# Substitutions in an antibody Fv against acetolactate synthase

The target is acetolactate synthase from Desulfobulbus: MNTAILRLTVNNHPGVMLQICGLFARRAFNLEGIFCNAIDQGATSCIWLTVDETDKLEQVIKQLAKLEDVLAIEERDDARARIQEMEALMARIA

The starting Fv, with heavy and light chains each numbered sequentially: VH: QITLKESGPTLVKPTQTLTLTCTFSGFKFKDYLVADSWIRQPPGKALEWLASIDSFDDTTNNPSLKSRLTVTKDTSKNQVVLTMTNMDPVDTATYYCARSTQRDENRGAFVIWGQGTLVTVSS VL: DIQMTQSPSSLSTSVGDRVTITCRASQDISNYLAWYQQKPGKAPKLLIYAASNLQSGVASRFSGSGSGTDFTFTISSLQPEDVATYFCQQGYSDGLTFGQGTKLEIK

Structure prediction before any mutation:
């Protein structure tokens, strides 16, 4: 199973996460992982998404690009090892 | 930081097809909110936008040159390629590639420019 | 397409002077206007985007204002390294257009 690692930068506004997750849900895409943290003194948020890599992923990304509060969308395969470390940490916290 | 560099012939003959390549360096991951453009400047004259291509391969061409222009991408080589047919001496100019973001907050500004390449169209 | 008209076409002034360049669009472009500096033989450099926002790494003596059709670019205190051609660009329409430029020289 192939996954893609996406890094989004978004305005830290109410409802932005709902809009993002809704785009994936409406297309029956599984979000395998979500990490979200505020940056820039709370003005924006950094969101890391782990998603299944299918031929339809780019269409979802195109819809994300249309959202007013989405400021950047990067494909970050270089971050895979660090994302896996965070997933492992979460699995140990009980 | 990202840098852009134009490459291709510096001299072409009238009626020939020009092919220019813009190569990106200093960047190893795909950004879905950028667009790349070709812009030219005849000696001593204003800049003229030629064509743009976004991260989804959607292209926009200057209507006055539309049938002469093709812009393509090769993401495996980090390259954007301009093809311009039926070159004429009036097409002599410095050709630039430049990068913008598609987000509204930048309002279509070109944030990063290549150094430019002079193309002379002459017999 | 949207025509961009700059004035003046050239300007000669002294170090330390305030410089003002204007740009008029043939139709309302909201704040979709950028200002560039271009030195001879060099690529343009973005100074101002969205009419009034200073690009990262650009000196604070550069500023821009305006909305709609009338835009102003200002250098608060001219420095020797500011000798260049300055031009505006609209990013509002699919057919991007540039002003003809203003050549700035030092007396």
């Amino acid at each position: 199973m192939n996954t893609a690692i996406l890094r989004l930068t978004v305005n830290n506004h109410p409802g932005v996460m709902l809009q993002i997750c809704g785009l994936f849900a409406r297309r029956a895409f599984n979000l395998e992982g979500i990490f979200c943290n505020a940056i820039d003194q709370g003005a924006t948020s950094c969101i890391w998404l782990t998603v299944d890599e299918t031929d339809k992923l780019e269409q979802v990304i195109k819809q994300l690009a249309k959202l007013e509060d989405v400021l950047a969308i990067e494909e970050r395969d270089d971050a895979r090892a660090r994302i896996q470390e965070m997933e492992a940490l979460m699995a140990r916290i009980a | 930081q990202i840098t852009l560099k134009e490459s291709g012939p510096t001299l072409v003959k009238p009626t020939q097809t020009l092919t220019l390549t813009c190569t990106f360096s200093g960047f190893k991951f795909k950004d879905y909110l950028v667009a790349d453009s070709w812009i030219r400047q005849p000696p001593g004259k204003a800049l003229e936008w030629l064509a743009s291509i976004d991260s989804f391969d959607d292209t926009t061409n200057n209507p006055s040159l539309k049938s002469r222009l093709t812009v393509t991408k090769d993401t495996s080589k980090n390259q954007v390629v301009l093809t311009m047919t039926n070159m004429d001496p009036v097409d002599t100019a410095t050709y630039y590639c430049a990068r913008s973001t598609q987000r509204d907050e930048n309002r279509g500004a070109f944030v990063i420019w290549g150094q430019g390449t002079l193309v002379t169209v002459s017999s | 397409d949207i025509q961009m008209t700059q004035s003046p076409s050239s300007l000669s002034t002294s170090v330390g002077d305030r410089v003002t360049i204007t740009c008029r669009a043939s139709q309302d472009i909201s704040n979709y206007l950028a200002w560039y500096q271009q030195k001879p033989g060099k690529a343009p450099k973005l100074l101002i985007y969205a009419a009034s926002n200073l690009q990262s790494g650009v000196a604070s003596r550069f500023s821009g204002s305006g909305s709609g059709t009338d835009f102003t670019f200002t250098i608060s205190s001219l420095q020797p390294e500011d000798v260049a051609t300055y031009f505006c660009q609209q990013g509002y329409s699919d057919g991007l257009t540039f002003g003809q430029g203003t050549k700035l020289e030092i007396k």

All structures and binding changes here are computed predictions, unconfirmed by measurement.

Mutant 1. Heavy L33W enlarges a CDR-H1 leucine that rests against target Ala65, Val70, Leu71, Ala72 and Ile73. As modeled, it appears to impair binding severely. No reliable pose emerges, so contacts cannot explain the loss, though an indole may be too bulky for this hydrophobic patch.

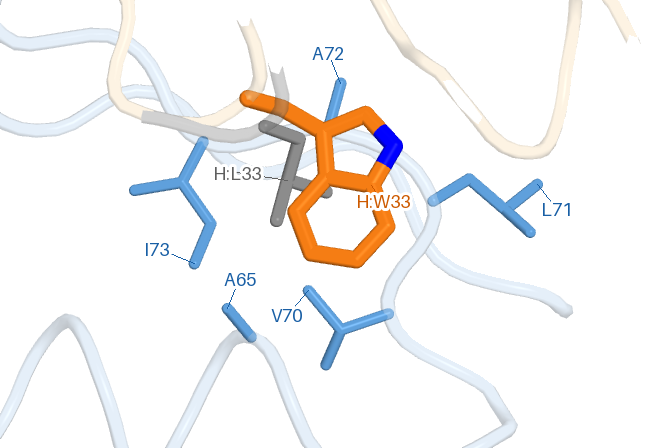
Heavy L33W, with the old side chain gray, the new one orange, and target Ala65 and Val70 to Ile73 blue. In every panel, a dashed line is a polar contact in that particular model; only those that persist from model to model count as bonds in the text.

Mutant 2. Heavy Y32A removes a CDR-H1 ring. The tyrosine touches target Ile61 and Ile73, pairs backbones with Ile73 and hydrogen-bonds to Glu75. In predicted binding, the mutant greatly underperforms the parent. Its placement is uncertain; a methyl group probably cannot cover the two isoleucines.

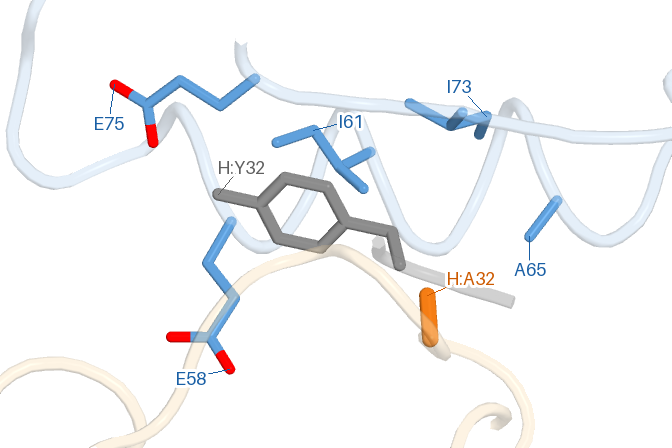
Heavy Y32A with target Ile61, Ile73 and Glu75.

Mutant 3. Heavy T101P replaces a CDR-H3 threonine that has no consistent target contact. Next to the parent, this mutant is predicted to bind better, and it becomes the new parent. Proline makes no lasting contact either, but heavy Arg103 now hydrogen-bonds to the backbone of target Ala65, Leu67 and Val70. Proline's restricted backbone may shape the loop so that the arginine reaches them.

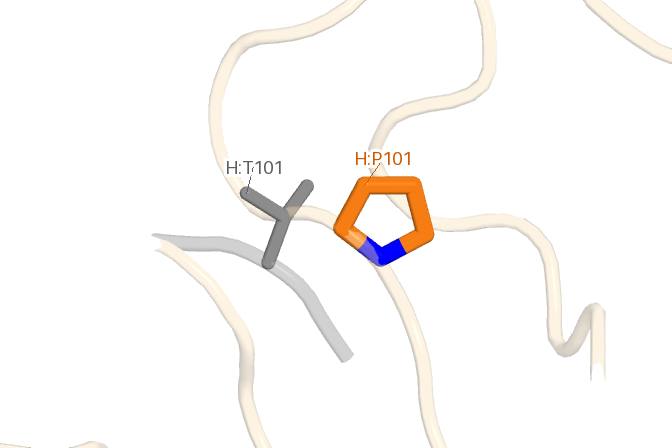
Heavy T101P, with no target residue near enough to draw.

Mutant 4. Heavy R103L replaces that arginine, which also leans on target Leu71. The modeled substitution appears to impair binding. Leucine keeps the Leu71 contact but loses all three hydrogen bonds, suggesting that hydrophobic contact supplies only part of what this site needs.

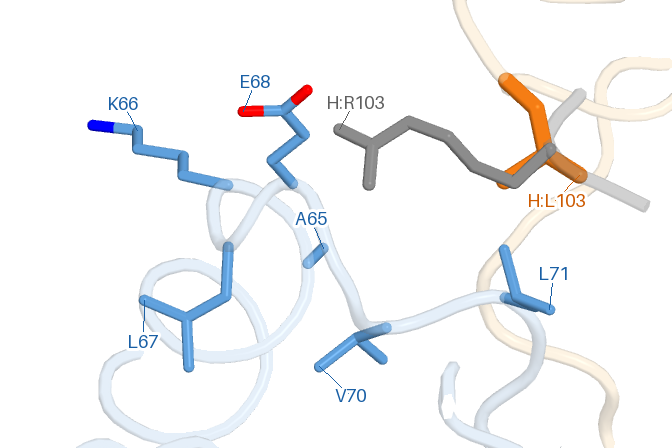
Heavy R103L with target Ala65, Leu67, Val70 and Leu71.

Mutant 5. Heavy L33I swaps the leucine lying against target Ala65 and Val70 to Ile73 for its isomer. Predicted binding falls far below the parent's, and no dependable complex is found. Branching closer to the backbone may be hard to accommodate in this parent, but there are no contacts to confirm it.

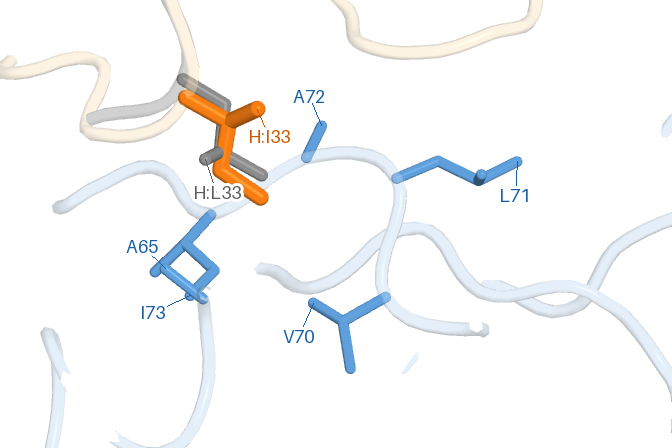
Heavy L33I with target Ala65 and Val70 to Ile73.

Mutant 6. Heavy Y32L puts an aliphatic side chain where tyrosine meets target Ile61, Ile73 and Glu75. Next to the parent, the mutant is expected to bind far worse. Its pose is unresolved, so we can only infer that hydrophobicity alone does not replace the ring and its hydroxyl.

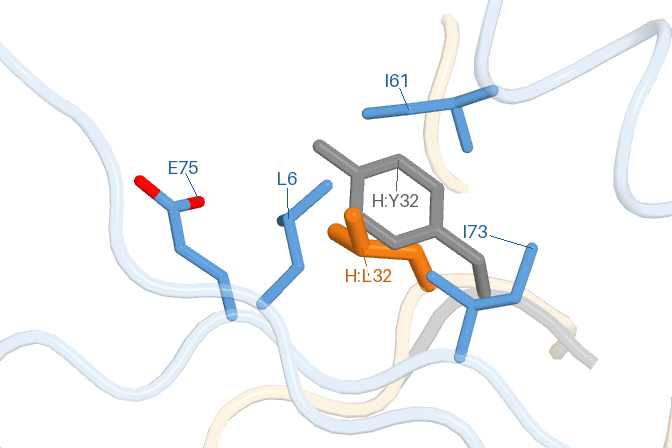
Heavy Y32L with target Leu6, Ile61, Ile73 and Glu75.

Mutant 7. Heavy R103K keeps the positive charge where arginine bonds to the backbone of target Ala65, Leu67 and Val70 and touches Leu71. As modeled, it appears to enhance binding, and it is carried forward. Lysine makes the same contacts, so these do not explain the gain. Its compact ammonium group may fit better among the carbonyls where the target helix gives way to a loop.

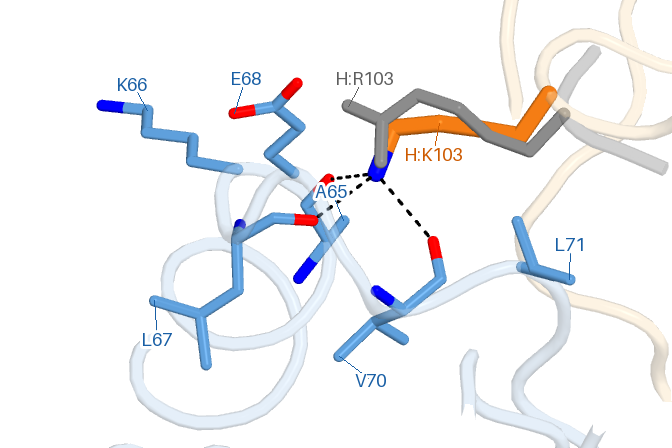
Heavy R103K with target Ala65, Leu67, Val70 and Leu71.

Mutant 8. Heavy F29N trades a CDR-H1 ring lying on target Glu74 and Arg76 for a small amide. The mutant's computed binding greatly underperforms the parent's. Asparagine touches target Glu75 and Arg76 and hydrogen-bonds to Asp78. Long charged side chains have hydrocarbon stems that a ring can cover, and the new bond probably cannot repay that lost packing.

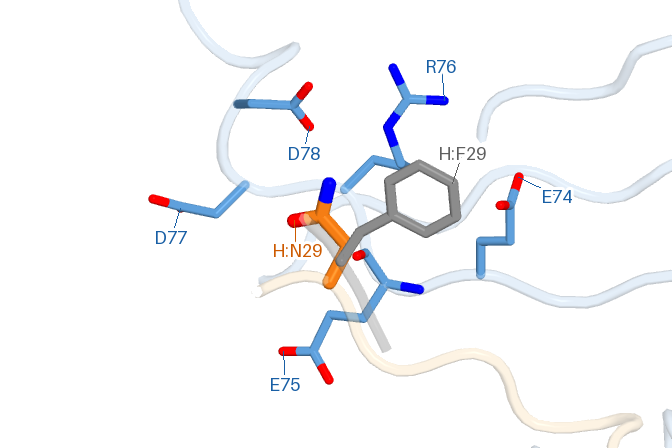
Heavy F29N with target Glu74 to Asp78.

Mutant 9. Heavy Y32F removes only the hydroxyl from the tyrosine that covers target Ile61 and Ile73 and bonds to Glu75. Compared with the parent, it is predicted to bind worse. Phenylalanine touches all three and keeps the backbone pairing, but the Glu75 hydrogen bond goes, and heavy Phe56 loses contact with target Glu58. The hydroxyl therefore seems to contribute.

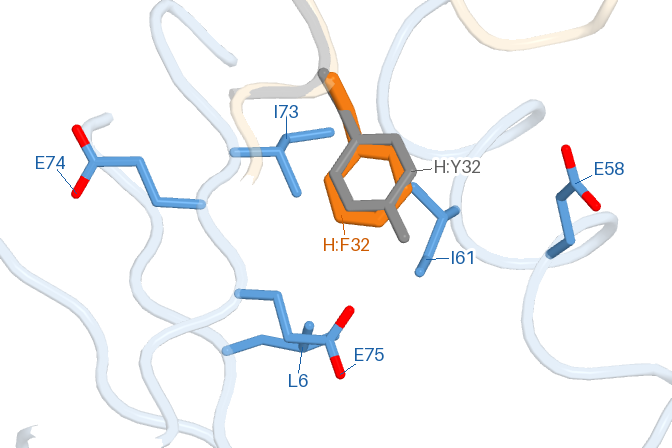
Heavy Y32F with target Glu58, Ile61, Ile73 and Glu75.

Mutant 10. Heavy F56S shrinks a CDR-H2 residue that sits on the target helix at Glu58, Ile61, Lys62 and Ala65. In the model, binding appears severely impaired. No trustworthy pose results; a small polar serine presumably leaves this helix face uncovered.

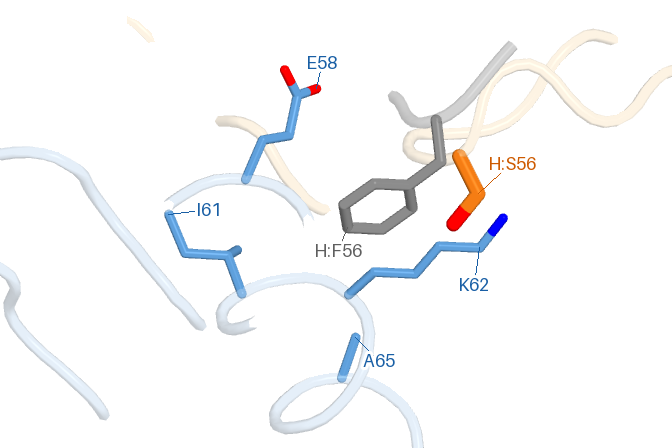
Heavy F56S, overlaid on the parent's pose, with target Glu58, Ile61, Lys62 and Ala65.

Mutant 11. Heavy D104G removes a CDR-H3 carboxylate from a residue that only grazes target Leu71. The mutant outperforms the parent in predicted binding and takes its place. Glycine also just brushes Leu71, so contacts offer no explanation. Greater backbone freedom may help, as may shedding a negative charge near an acidic target surface.

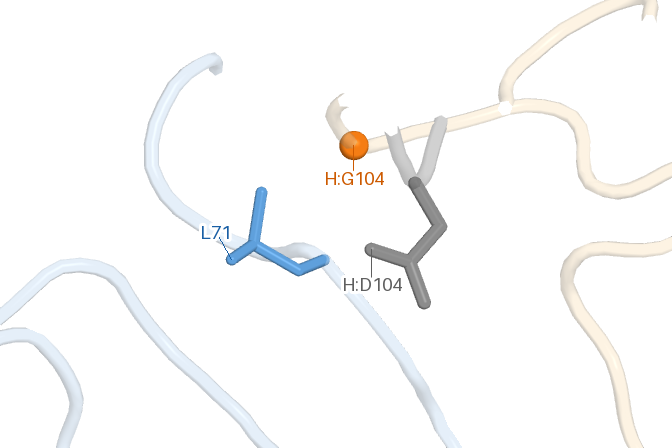
Heavy D104G with target Leu71.

Mutant 12. Heavy Q102G puts another glycine in CDR-H3, replacing a glutamine with no persistent target contact. Next to the parent, it is expected to bind worse. Glycine gains no contact, leaving the cause unclear. Perhaps flexibility at this position unsettles the neighboring heavy Lys103.

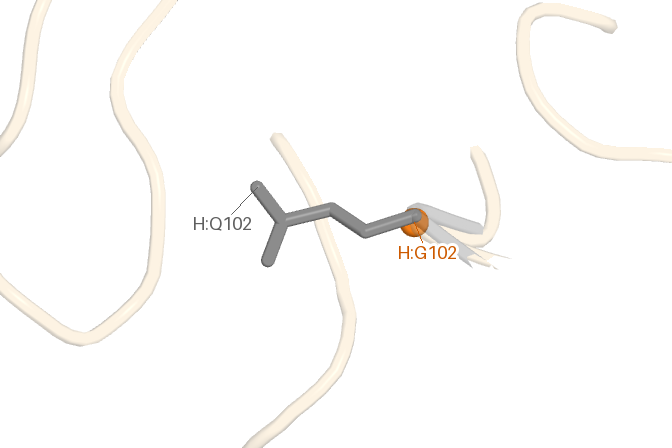
Heavy Q102G, with no target residue within drawing distance.

Mutant 13. Heavy Y32L again replaces the tyrosine at target Ile61, Ile73 and Glu75, in a parent that has since acquired heavy R103K/D104G. As modeled, it appears to impair binding, though less sharply than before. Leucine touches all three residues and keeps the backbone pairing, but cannot hydrogen-bond to Glu75. Heavy Leu33 loses target Leu71, and heavy Phe56 loses target Glu58. These losses seem to outweigh any relief from heavy Asp31 no longer sitting near the like-charged target Glu74.

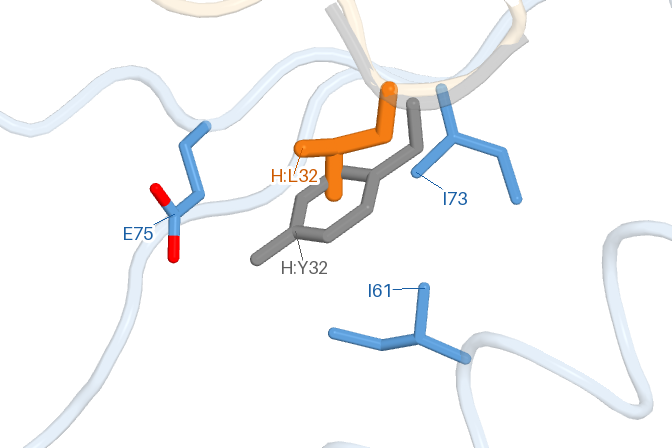
Heavy Y32L with target Ile61, Ile73 and Glu75.

Mutant 14. Heavy Y32D places a short acid where tyrosine contacts target Ile61, Ile73 and Glu75. Its predicted binding trails the parent's by a wide margin. No convincing pose is obtained, but a carboxylate would plausibly suit neither the isoleucines nor the glutamate.

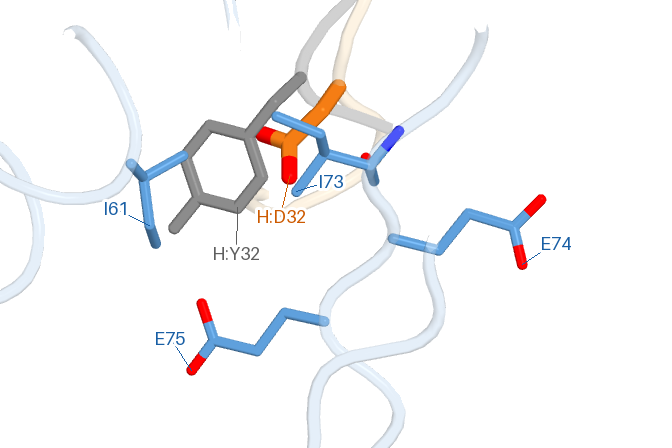
Heavy Y32D, overlaid on the parent's pose, with target Ile61, Ile73, Glu74 and Glu75.

Mutant 15. Heavy L33I revisits the leucine on target Ala65 and Val70 to Ile73. Next to the current parent, the mutant is predicted to bind about equally well, and leucine stays. Isoleucine keeps every contact except Leu71. The contrast with mutant 5 suggests that heavy R103K/D104G makes the interface more tolerant, although neither substitution can be credited alone.

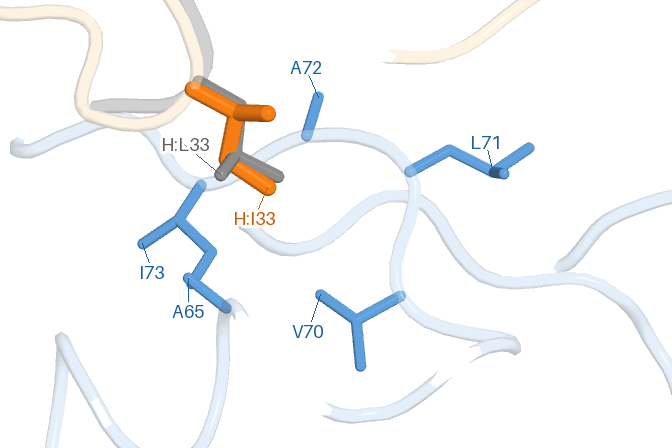
Heavy L33I beside target Ala65 and Val70 to Ile73.

Mutant 16. Heavy F56Y adds a hydroxyl to the ring on target Glu58, Ile61, Lys62 and Ala65. The modeled change appears to weaken binding greatly. Tyrosine instead touches target Lys66 and bonds to the Ala65 backbone, while heavy Asp58 loses its salt bridge to target Lys62. The hydroxyl probably cannot be accommodated in the original seat, forcing a rearrangement.

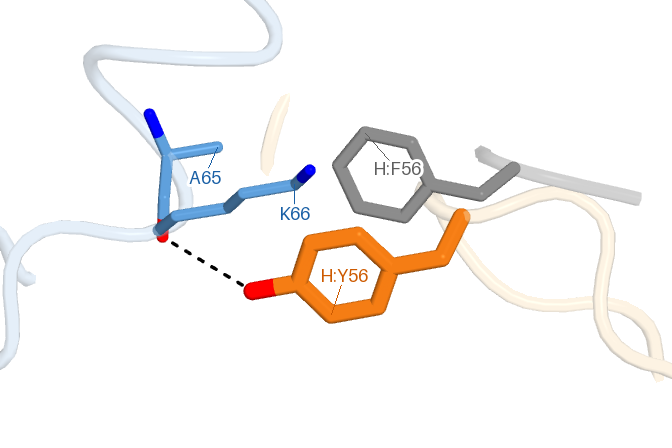
Heavy F56Y, with the parent overlaid on the mutant's pose, beside target Ala65 and Lys66.

Mutant 17. Heavy Y32W enlarges the ring that covers target Ile61 and Ile73 and bonds to Glu75. In computed binding the mutant outperforms the parent, and it is kept. Tryptophan preserves those interactions and the backbone pairing and also reaches target Glu58, although heavy Leu33 loses target Leu71. The indole likely helps by offering more surface while retaining a hydrogen-bond donor.

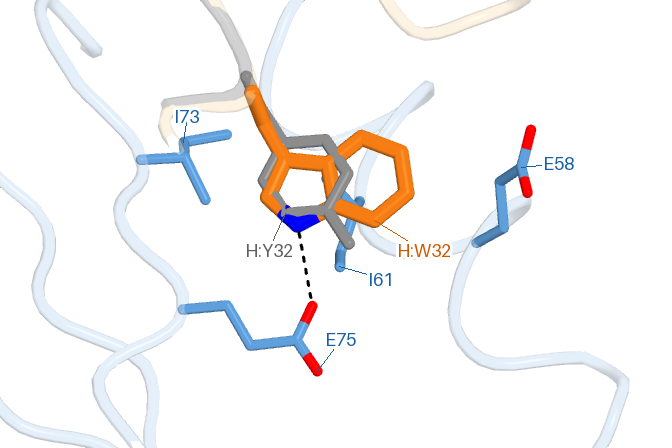
Heavy Y32W with target Glu58, Ile61, Ile73 and Glu75.

Mutant 18. Heavy K103Q puts a neutral amide in place of the lysine that bonds to the backbone of target Ala65, Leu67 and Val70 and touches Leu71. Next to the parent, it is predicted to bind far worse. Glutamine keeps all but the Val70 bond, while heavy Trp32 gains packing against target Glu75, and heavy Leu33 against target Val70 and Leu71. The missing charge and bond apparently matter more than the added contacts.

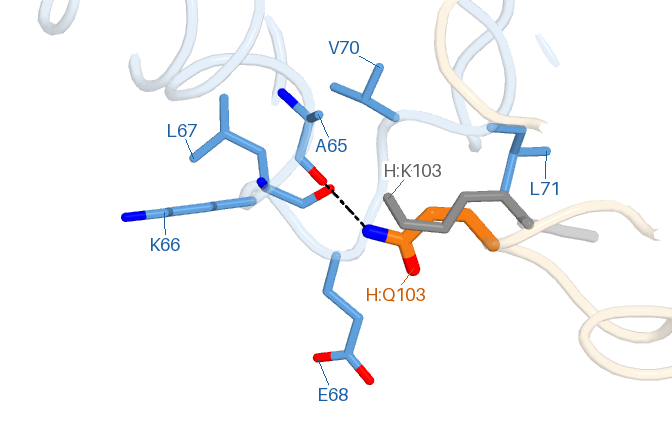
Heavy K103Q with target Ala65, Leu67, Val70 and Leu71.

The best design is mutant 17, which carries heavy Y32W/T101P/R103K/D104G and is predicted to bind far better than the start: VH: QITLKESGPTLVKPTQTLTLTCTFSGFKFKDWLVADSWIRQPPGKALEWLASIDSFDDTTNNPSLKSRLTVTKDTSKNQVVLTMTNMDPVDTATYYCARSPQKGENRGAFVIWGQGTLVTVSS VL: DIQMTQSPSSLSTSVGDRVTITCRASQDISNYLAWYQQKPGKAPKLLIYAASNLQSGVASRFSGSGSGTDFTFTISSLQPEDVATYFCQQGYSDGLTFGQGTKLEIK

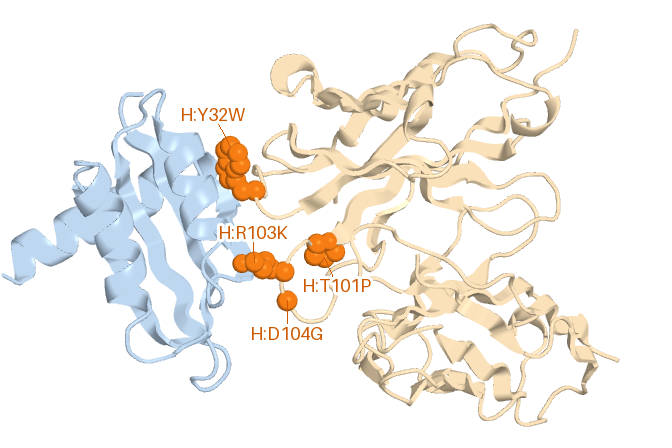
The final complex, with the target pale blue, the binder pale orange, and heavy Y32W/T101P/R103K/D104G as orange spheres.

The predictions favor an interface carried by the heavy chain, confidently modeled across a target helix, loop and strand. In CDR-H1, they favor phenylalanine over a small amide at 29, a large aromatic with a hydrogen-bond donor at 32, and leucine at 33, where isoleucine is tolerated only in a later parent. The backbones of heavy Lys30 and Trp32 pair with the target strand at Glu75 and Ile73. On the helix, heavy Phe56 supplies a nonpolar ring while heavy Asp58 bridges to target Lys62. In CDR-H3, the predictions favor a cation at heavy 103, preferably lysine, to engage the target backbone, with proline at 101 and glycine at 104 probably helping indirectly.

On the heavy chain, they argue against small, aliphatic or acidic residues at 32, tryptophan at 33, serine or tyrosine at 56, glycine at 102 and neutral side chains at 103.